# Substitutions in a nanobody directed at a Weissella chemotaxis protein

Target, a chemotaxis protein from Weissella: MPKKKFITMQQYSVLLGGDIEAIEEAGNHVAPYFEKLDEAIKANRISELSDQEFLEIATEFENTVEVYQDVVEKLNRMSAPVRFIGAHKNIQQLFTAYTSATKMMADSLDTKTKQVELTAFKQSEKDQDVYLDKFFAQVRRIFTMGTK

Starting nanobody, numbered sequentially like the target: QVQLVESGGGVVQPGRSLRLSCAASGSTSNINIMGWYRQAPGKQRELVASINLVIGKPNYADSVKGRFTISRDNSKNTMYLQMNSLKPEDTAVYYCYAQKRLSRFGISAEGYDYWGQGTQVTVSS

Predicted starting complex, target first:
């Protein structure tokens, strides 16, 4: 017989909670690198970043994209409790969109020229804000309803 | 900007209980973690308890496990620390702490770690 795919809310909470912690940890890690670049962009002083500093920022952005892509894979493989199948599909879609926006931001950095394609950067920043806010709002709703 | 206001500190005898509250106000919609640190005279600030507000998962220092319980009011930006079986070693200034969620790749210029001004807890005969 195939392996039973039923998952309890308790099991689901552990798995989803681990995914959320990984997302938060990666965001906290990359934050100072983003801040350095964002300050340089706002001041029109990207050229004053050293080549090494710019490369380090670009590398940390790409590492974060890889972490987020791994979380997308985990979310896609997870089963959900029957009452949350729809909500789980929604958070899969939202985090996939957030990850795509994050990749667009990472791809806007050109380490060969030490330049940022600002249209893509600004659009990616706007998209990140929208999708991550919606993602966490839905996750909070899942955990709140799951304790009832 | 986030403002944190602690309350509930005081002087109590060993074995008694206190309940600390921390109310968050201002730009609070993206706070993901809240918690309590404490600092005794001459010692470094140490984590007591925290709660991930997204998943509701508490975390406790070993020295307070089984005695302290962190909780939140979902309808308010208020966090509580129930402190039972208090010992003289729990005497410290207790600080509320909050960490913002990153809504994008990085952090605003405002930062992401916020601290209250502290409330004194004294456990003595």
């Amino acid at each position: 017989m195939p392996k039973k795919k039923f998952i309890t809310m308790q099991q689901y909470s552990v798995l989803l909670g681990g995914d959320i912690e990984a997302i938060e940890e990666a965001g906290n890690h990359v934050a100072p690198y983003f801040e350095k670049l964002d300050e340089a962009i706002k001041a029109n002083r990207i050229s004053e970043l050293s080549d090494q500093e710019f490369l380090e920022i670009a590398t940390e952005f790409e590492n974060t994209v890889e972490v987020y892509q791994d979380v997308v894979e985990k979310l896609n493989r997870m089963s959900a409790p029957v009452r949350f199948i729809g909500a789980h599909k929604n958070i899969q879609q939202l985090f996939t969109a957030y990850t795509s926006a994050t990749k667009m931001m990472a791809d806007s950095l050109d380490t060969k020229t030490k330049q940022v394609e600002l249209t893509a950067f600004k659009q990616s920043e706007k998209d990140q804000d929208v999708y991550l806010d919606k993602f966490f709002a839905q996750v909070r709703r899942i955990f709140t309803m799951g304790t009832k | 900007q986030v403002q944190l206001v602690e309350s509930g500190g005081g002087v109590v005898q060993p074995g008694r209980s206190l309940r600390l509250s921390c109310a968050a106000s201002g730009s609070t919609s993206n706070i993901n973690i809240m918690g309590w640190y404490r600092q005794a005279p001459g010692k470094q600030r140490e984590l007591v308890a925290s709660i991930n507000l997204v998943i509701g998962k508490p975390n406790y220092a070993d020295s307070v496990k089984g005695r302290f319980t962190i909780s939140r009011d979902n309808s308010k930006n208020t966090m509580y620390l129930q402190m039972n079986s208090l010992k003289p070693e729990d005497t410290a200034v207790y600080y509320c702490y909050a960490q913002k969620r990153l809504s994008r790749f990085g952090i605003s210029a405002e930062g992401y770690d916020y601290w209250g001004q502290g409330t004194q807890v004294t456990v003595s005969s």

Every structure and binding effect described here was predicted by computer rather than measured.

## 1. F105V

Phe105, in the nanobody's CDR3, lay against the target's Val30, Phe34, Phe61, Thr64, Thr102 and Met105. With valine there, predicted affinity was essentially unchanged, and the starting design remained the incumbent, the best so far. Val105 reached only target Phe34; the contacts did not explain why losing so much packing cost so little.

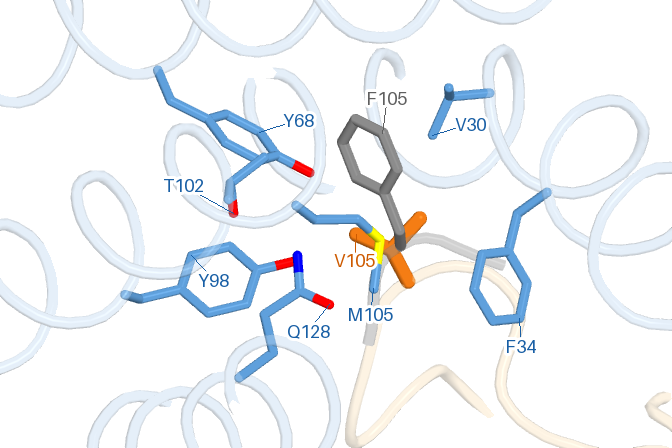
F105V, with the old side chain gray, the new one orange, and target residues, including Val30, Phe34 and Met105, blue. Dashes in these pictures mark polar contacts in a single prediction; the discussion ignores those that don't recur across predictions.

## 2. S29A and I55M

Ser29 in CDR1 grazed target Arg140, while Ile55 in CDR2 rested on target Gly17, Ile20, Glu21 and Phe143. Predicted affinity fell, and the mutant was dropped. It could not be placed reliably on the target. Flexible methionine may have suited that patch less than branched isoleucine, but neither substitution was tested alone.

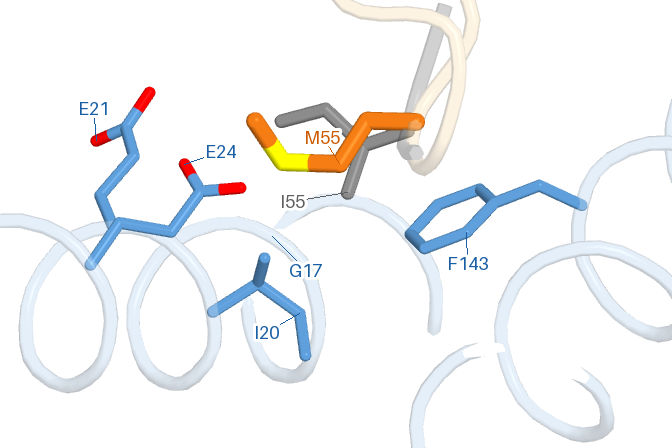
I55M with target Gly17, Ile20, Glu21 and Phe143.

## 3. N30R and G56L

Neither Asn30 in CDR1 nor Gly56 in CDR2 touched the target consistently. Predicted affinity rose, making this mutant the incumbent. Arg30 formed a salt bridge with target Asp133, Leu56 brushed target Phe143, Thr144 and Thr147, and the nanobody's Ser103 settled against target Asp129. The charge pair, the added nonpolar surface or both could have helped.

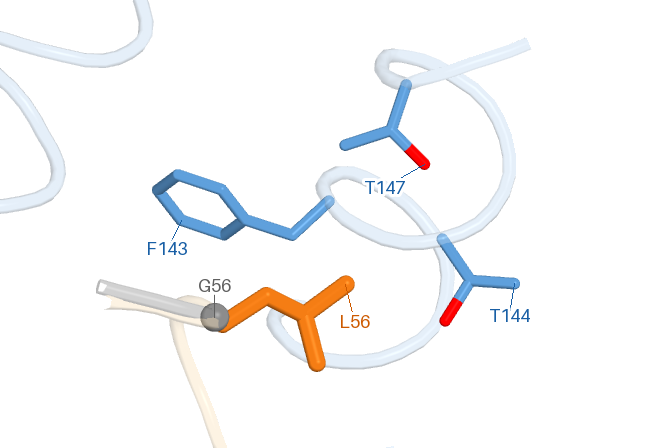
G56L with target Phe143, Thr144 and Thr147.

## 4. L53E and G106P

Leu53 in CDR2 lightly touched target Arg140, as Gly106 in CDR3 did target Ala31. Predicted affinity held level, so the incumbent stayed. Glu53 made a backbone hydrogen bond to target Arg140, and Pro106 met target Ile23, Glu24, Gly27 and Phe136. Losses elsewhere may have cancelled these gains: the nanobody's Asn32 lost its hydrogen bond to target Glu24, and its Val54 and Phe105 left target Arg140 and Thr102, respectively.

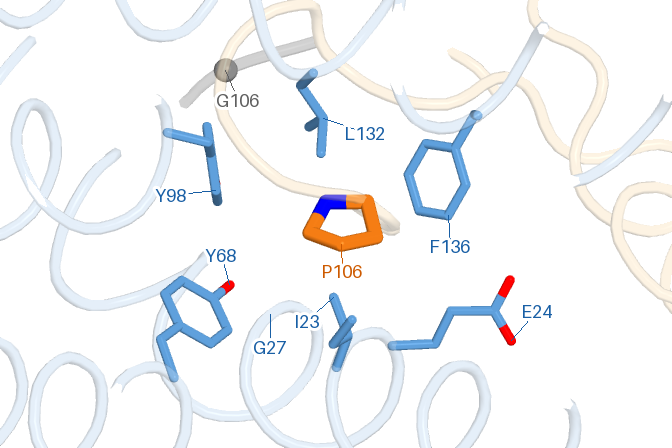
G106P with target Ile23, Glu24, Gly27 and Phe136, the old nanobody overlaid on the new pose.

## 5. R30H

The incumbent's Arg30 was paired with target Asp133. When histidine replaced it, predicted affinity fell, and arginine was retained. His30 only skimmed target Arg140, and the hydrogen bond from nanobody Asn32 to target Glu24 disappeared. Shorter and mostly neutral, histidine probably could not stand in for arginine opposite the aspartate.

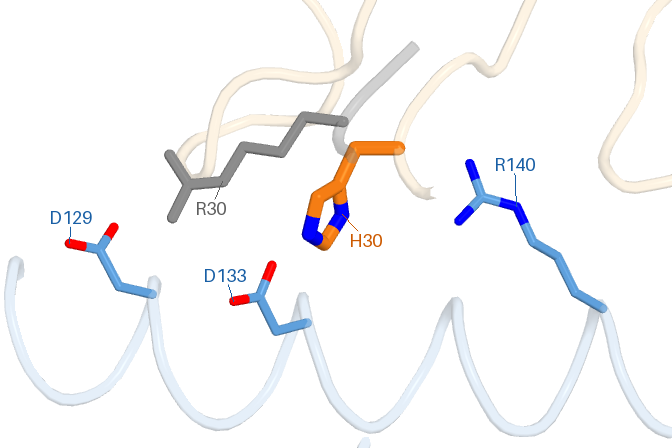
R30H with target Asp129, Asp133 and Arg140.

## 6. L56G and S103T

The nanobody's Leu56 brushed target Phe143, Thr144 and Thr147, and Ser103 in CDR3 lay against target Asp129 and hydrogen-bonded to it. The mutant's predicted affinity fell below the incumbent's, and it was set aside. Gly56 had no lasting contact, while Thr103 lost the hydrogen bond and merely grazed target Asp129 and Leu132. Either loss could have been responsible.

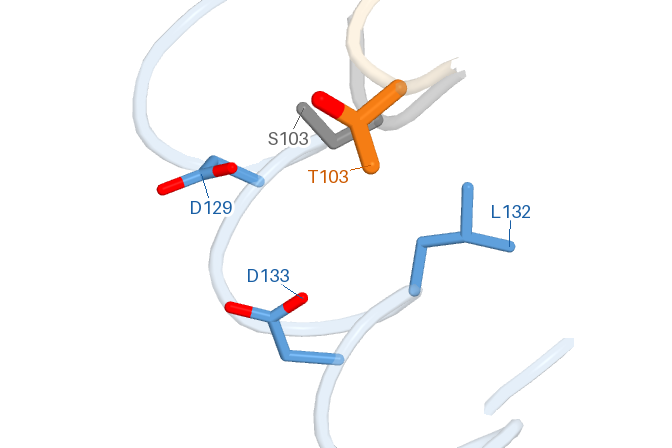
S103T with target Asp129, Leu132 and Asp133.

## 7. L102W

Leu102 in CDR3 rested on target Ala31. Tryptophan left predicted affinity about where it was and was not adopted. Its large ring reached target Ile23, Gly27 and Leu132, while nanobody Ser103 lost its packing with target Asp129, which suggested an even exchange of contacts.

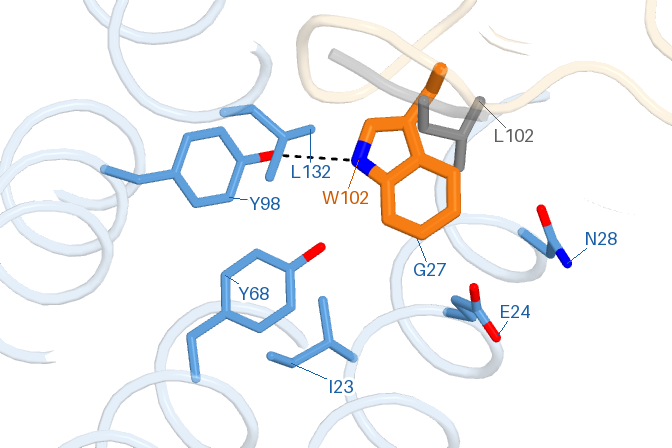
L102W with target Ile23, Gly27 and Leu132.

## 8. S29D and A109L

The nanobody's Ser29 now had no regular partner, and Ala109 in CDR3 just reached target Glu35. Predicted affinity hardly moved, and the incumbent stood. Neither new side chain engaged the target steadily, so both positions were probably peripheral. Elsewhere, nanobody Phe105 gained contact with target Gly27 and Gln128, and nanobody Asn32 lost its hydrogen bond to target Glu24.

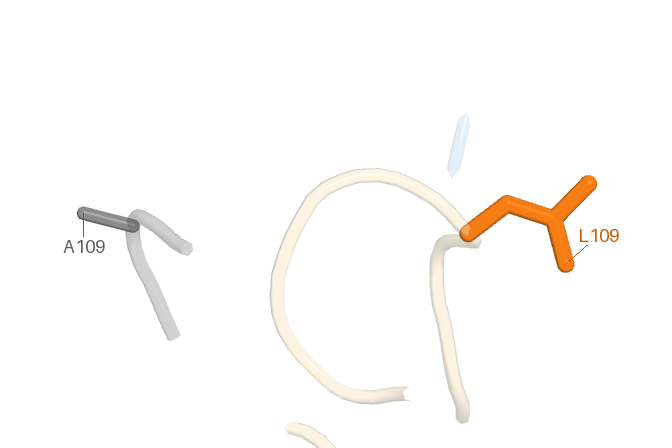
A109L, the old nanobody overlaid on the new pose, with no target residue near enough to draw.

## 9. Y112T

Tyr112 in CDR3 made glancing contact with target Ala31. With threonine, predicted affinity stayed much the same, leaving the incumbent in place. Thr112 had no persistent contact, suggesting that the ring had contributed little.

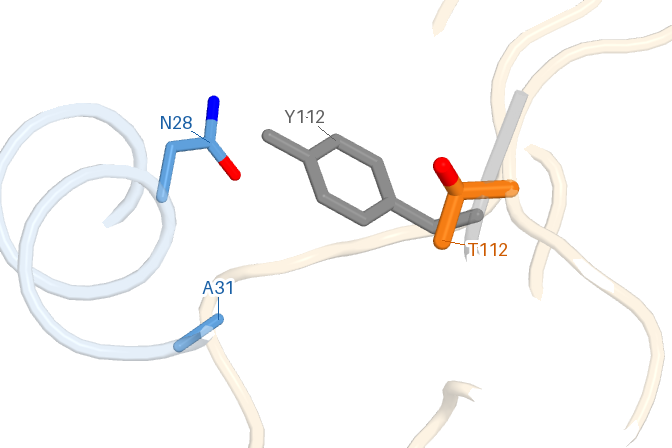
Y112T with target Asn28 and Ala31.

## 10. L102F

The nanobody's Leu102, still against target Ala31, became phenylalanine. No appreciable change in predicted affinity followed, and leucine stayed. Phe102 lay along target Ile23, Glu24, Gly27 and Leu132. As with tryptophan, touching more residues did not amount to a better fit.

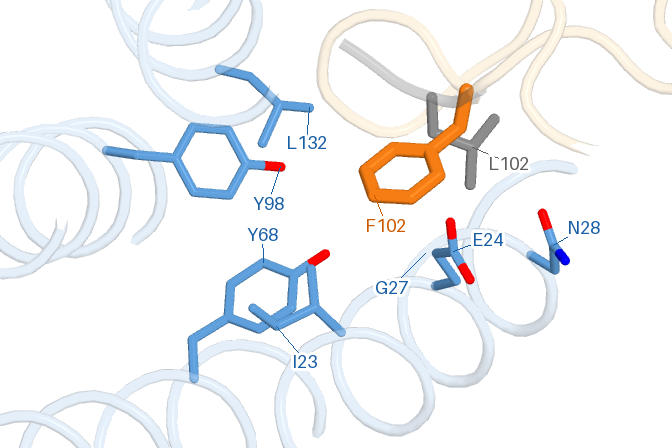
L102F with target Ile23, Glu24, Gly27 and Leu132.

## 11. N32L and I33Y

In CDR1, Asn32 hydrogen-bonded to target Glu24 and Arg140, whereas Ile33 had no steady partner. Predicted affinity rose, and both substitutions entered the incumbent.

Leu32 only brushed target Glu24 and Asn28, but Tyr33 hydrogen-bonded to both. In CDR3, Leu102 gained contact with target Glu35, Phe105 with target Gly27, and Ile107 a backbone hydrogen bond to target Asn28, although Ser103 lost its packing with target Asp129. Tyrosine's far-reaching hydroxyl can both donate and accept hydrogen bonds, which plausibly suited this polar patch, but the credit belonged to the pair.

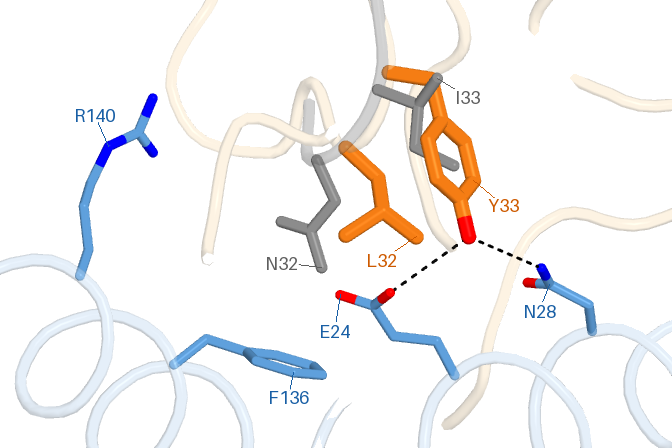
N32L and I33Y with target Glu24, Asn28, Phe136 and Arg140.

## 12. G106L and I107L

In the incumbent's CDR3, Gly106 was hydrogen-bonded to target Gly27, backbone to backbone, and Ile107 had a backbone hydrogen bond to target Asn28. Predicted affinity fell sharply, and neither substitution was kept.

Leu106 lay against target Glu24 and Phe136 without the Gly27 bond, while Leu107 kept its bond and also met target Ala31. Nanobody Leu102 and Phe105 both lost that alanine, and nanobody Ser108 lost its hydrogen bond to target Glu35. The leucines may have disturbed the loop's close approach to the helix, though compact proline had been tolerated at 106 in an earlier background.

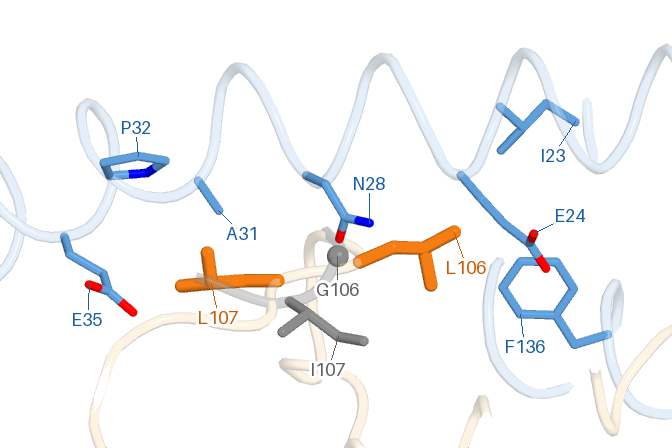
G106L and I107L with target Glu24, Asn28, Ala31 and Phe136.

## 13. L56S and S103I

The nanobody's Leu56 skimmed target Phe143 and Thr144, and its Ser103 hydrogen-bonded to target Asp129. A fall in predicted affinity left the incumbent unchanged. Ser56 made no stable contact, and Ile103 lay against target Gly27 in a shifted pose. Nanobody Arg101 came away from target Leu132 and Phe136, and nanobody Leu102 from target Ala31. As in mutant 6, both the leucine contact and the Asp129 hydrogen bond were gone, so their likely contributions could not be separated.

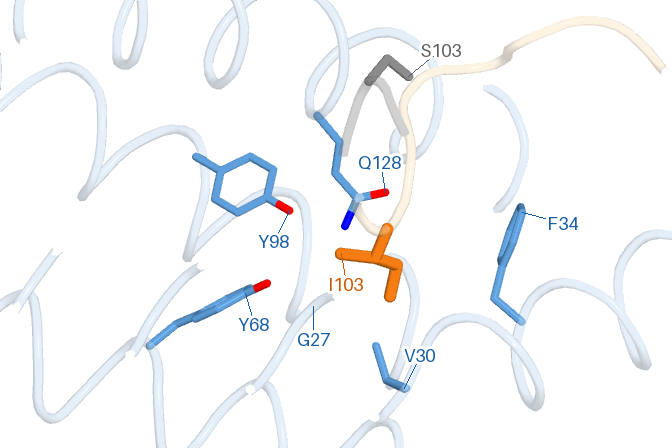
S103I with target Gly27, Val30 and Phe34, the old nanobody overlaid on the new pose.

## 14. Y112N

The nanobody's Tyr112 by now grazed target Glu35. With asparagine, predicted affinity rose, and this mutant became the incumbent. Asn112 had no consistent target contact. Neither had threonine, which made no difference in an earlier background, so the contacts did not explain the gain.

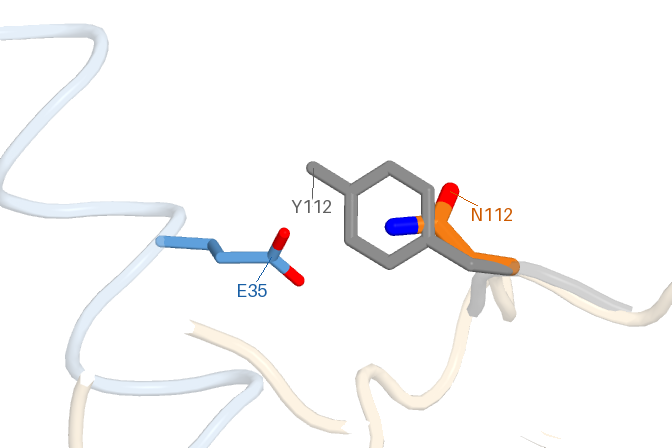
Y112N with target Glu35.

## 15. V54W and R101H

Val54 in CDR2 sat among target Ile20, Phe136, Val139 and Arg140. Arg101 in CDR3 lay across target Leu132 and Phe136 and formed a salt bridge with Asp133. Predicted affinity fell steeply, and the incumbent was retained. No dependable bound structure emerged. Tryptophan may have overfilled the valine's site, or histidine may have lacked the necessary reach and charge.

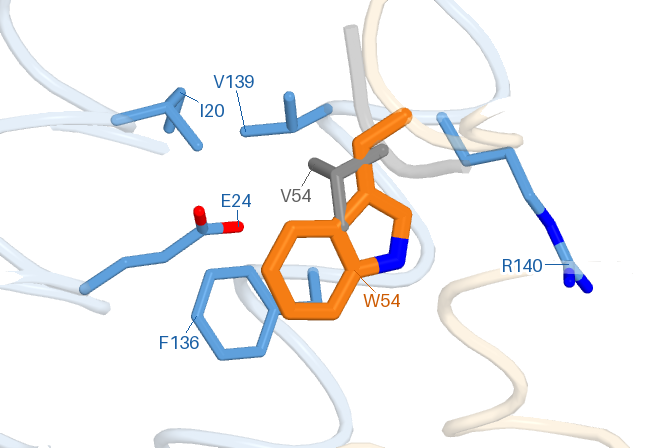
V54W with target Ile20, Phe136, Val139 and Arg140.

## 16. N52R

Asn52 in CDR2 hydrogen-bonded to target Glu24. Arginine brought a large fall in predicted affinity and was discarded. Yet Arg52 formed salt bridges with target Glu24 and Glu25 and leaned on Glu21. Nanobody Leu32 traded target Glu24 for Phe136, and nanobody Arg104 gained a backbone hydrogen bond to target Asp129. These contacts did not account for the fall; crowding or the cost of burying a charge might have.

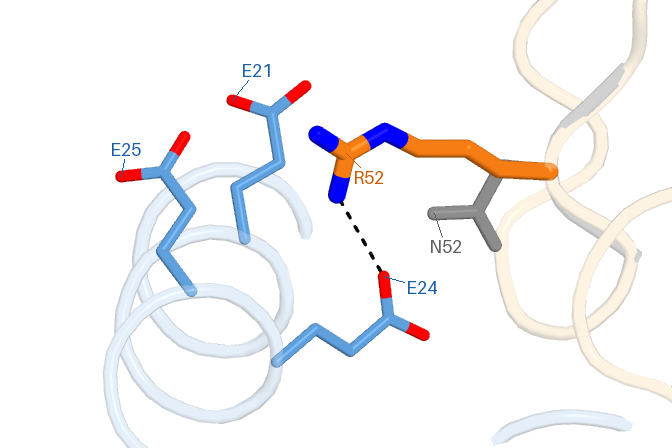
N52R with target Glu21, Glu24 and Glu25.

## 17. R30Q and I55L

The nanobody's Arg30 bridged to target Asp133, and its Ile55 covered target Gly17, Ile20, Glu21 and Phe143. Predicted affinity fell far below that of the incumbent, which stayed.

Gln30 still touched target Asp133, but with a hydrogen bond replacing the salt bridge, and Leu55 no longer reached target Gly17. Nanobody Leu56 gained target Thr144, but the nanobody's Leu32, Tyr33 and Val54 lost contacts with target Glu24, Asn28 and Ile20, respectively. The missing charge probably mattered, as R30H had suggested, and altered branching at 55 may have added to the cost.

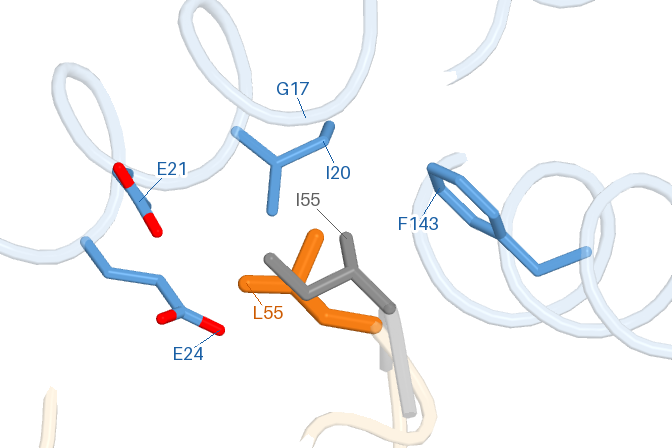
I55L with target Gly17, Ile20, Glu21 and Phe143.

## 18. A109R

The nanobody's Ala109 lightly touched target Glu35. Predicted affinity remained about level with arginine, so alanine was kept. Arg109 rested on target Pro32 without forming a salt bridge, consistent with a position of little influence.

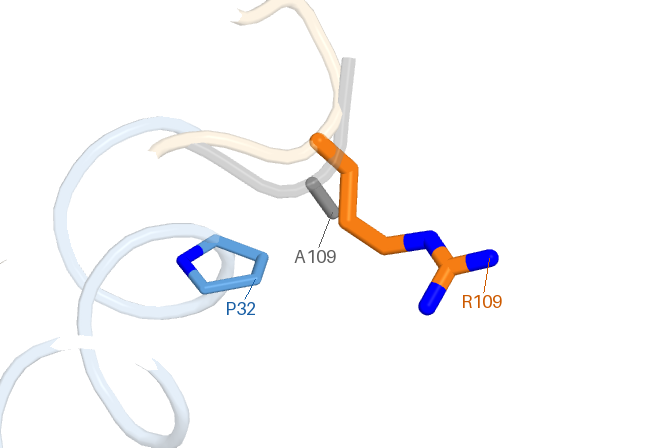
A109R with target Pro32.

## The resulting design and what the target favored

The best design overall carried N30R, N32L, I33Y, G56L and Y112N. Its interface was modelled with confidence, and its predicted affinity stood far above that of the starting nanobody.

Final sequence: QVQLVESGGGVVQPGRSLRLSCAASGSTSRILYMGWYRQAPGKQRELVASINLVILKPNYADSVKGRFTISRDNSKNTMYLQMNSLKPEDTAVYYCYAQKRLSRFGISAEGNDYWGQGTQVTVSS

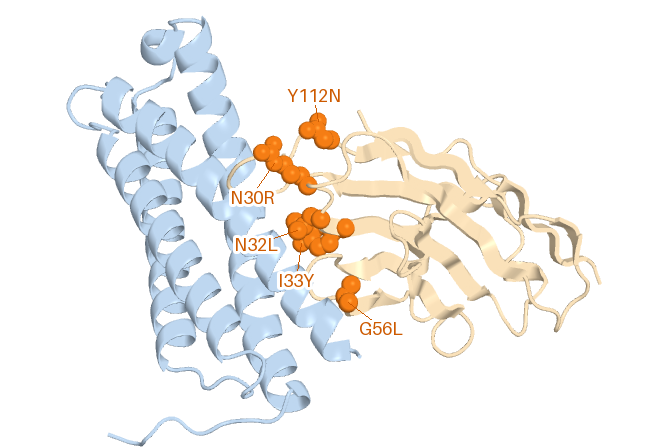
The final complex, with the target pale blue, the nanobody pale orange and the side chains that differ from the start as orange spheres.

The predictions favored long, positive side chains facing the target's acidic stretch: nanobody Arg30 and Arg101 at target Asp133, and nanobody Arg104 at target Glu125 and Asp129. Of these, only Arg30 was tested alone. The preferred design covered the hydrophobic patch around target Ile20, Phe136, Val139 and Phe143 with aliphatic Val54, Ile55 and Leu56 from CDR2, whose Lys57 paired with target Glu21.

They also favored neutral hydrogen-bonding side chains, with nanobody Tyr33 and Asn52 at target Glu24, Tyr33 also at target Asn28, and nanobody Ser103 at target Asp129. CDR3 ran close along the target, its Gly106, Ile107 and Ser108 bonding to target Gly27, Asn28 and Glu35, respectively. Nanobody positions 102 and 105 accepted nonpolar side chains of differing size, 109 was permissive, and asparagine was preferred at 112 for no evident reason.

The predictions argued against removing the nanobody's charge at 30 or placing arginine at 52, despite the nearby glutamates. They also disfavored the double substitutions that replaced its Ile55, altered Leu56 with Ser103, put leucines at 106 and 107, or enlarged Val54 while removing Arg101.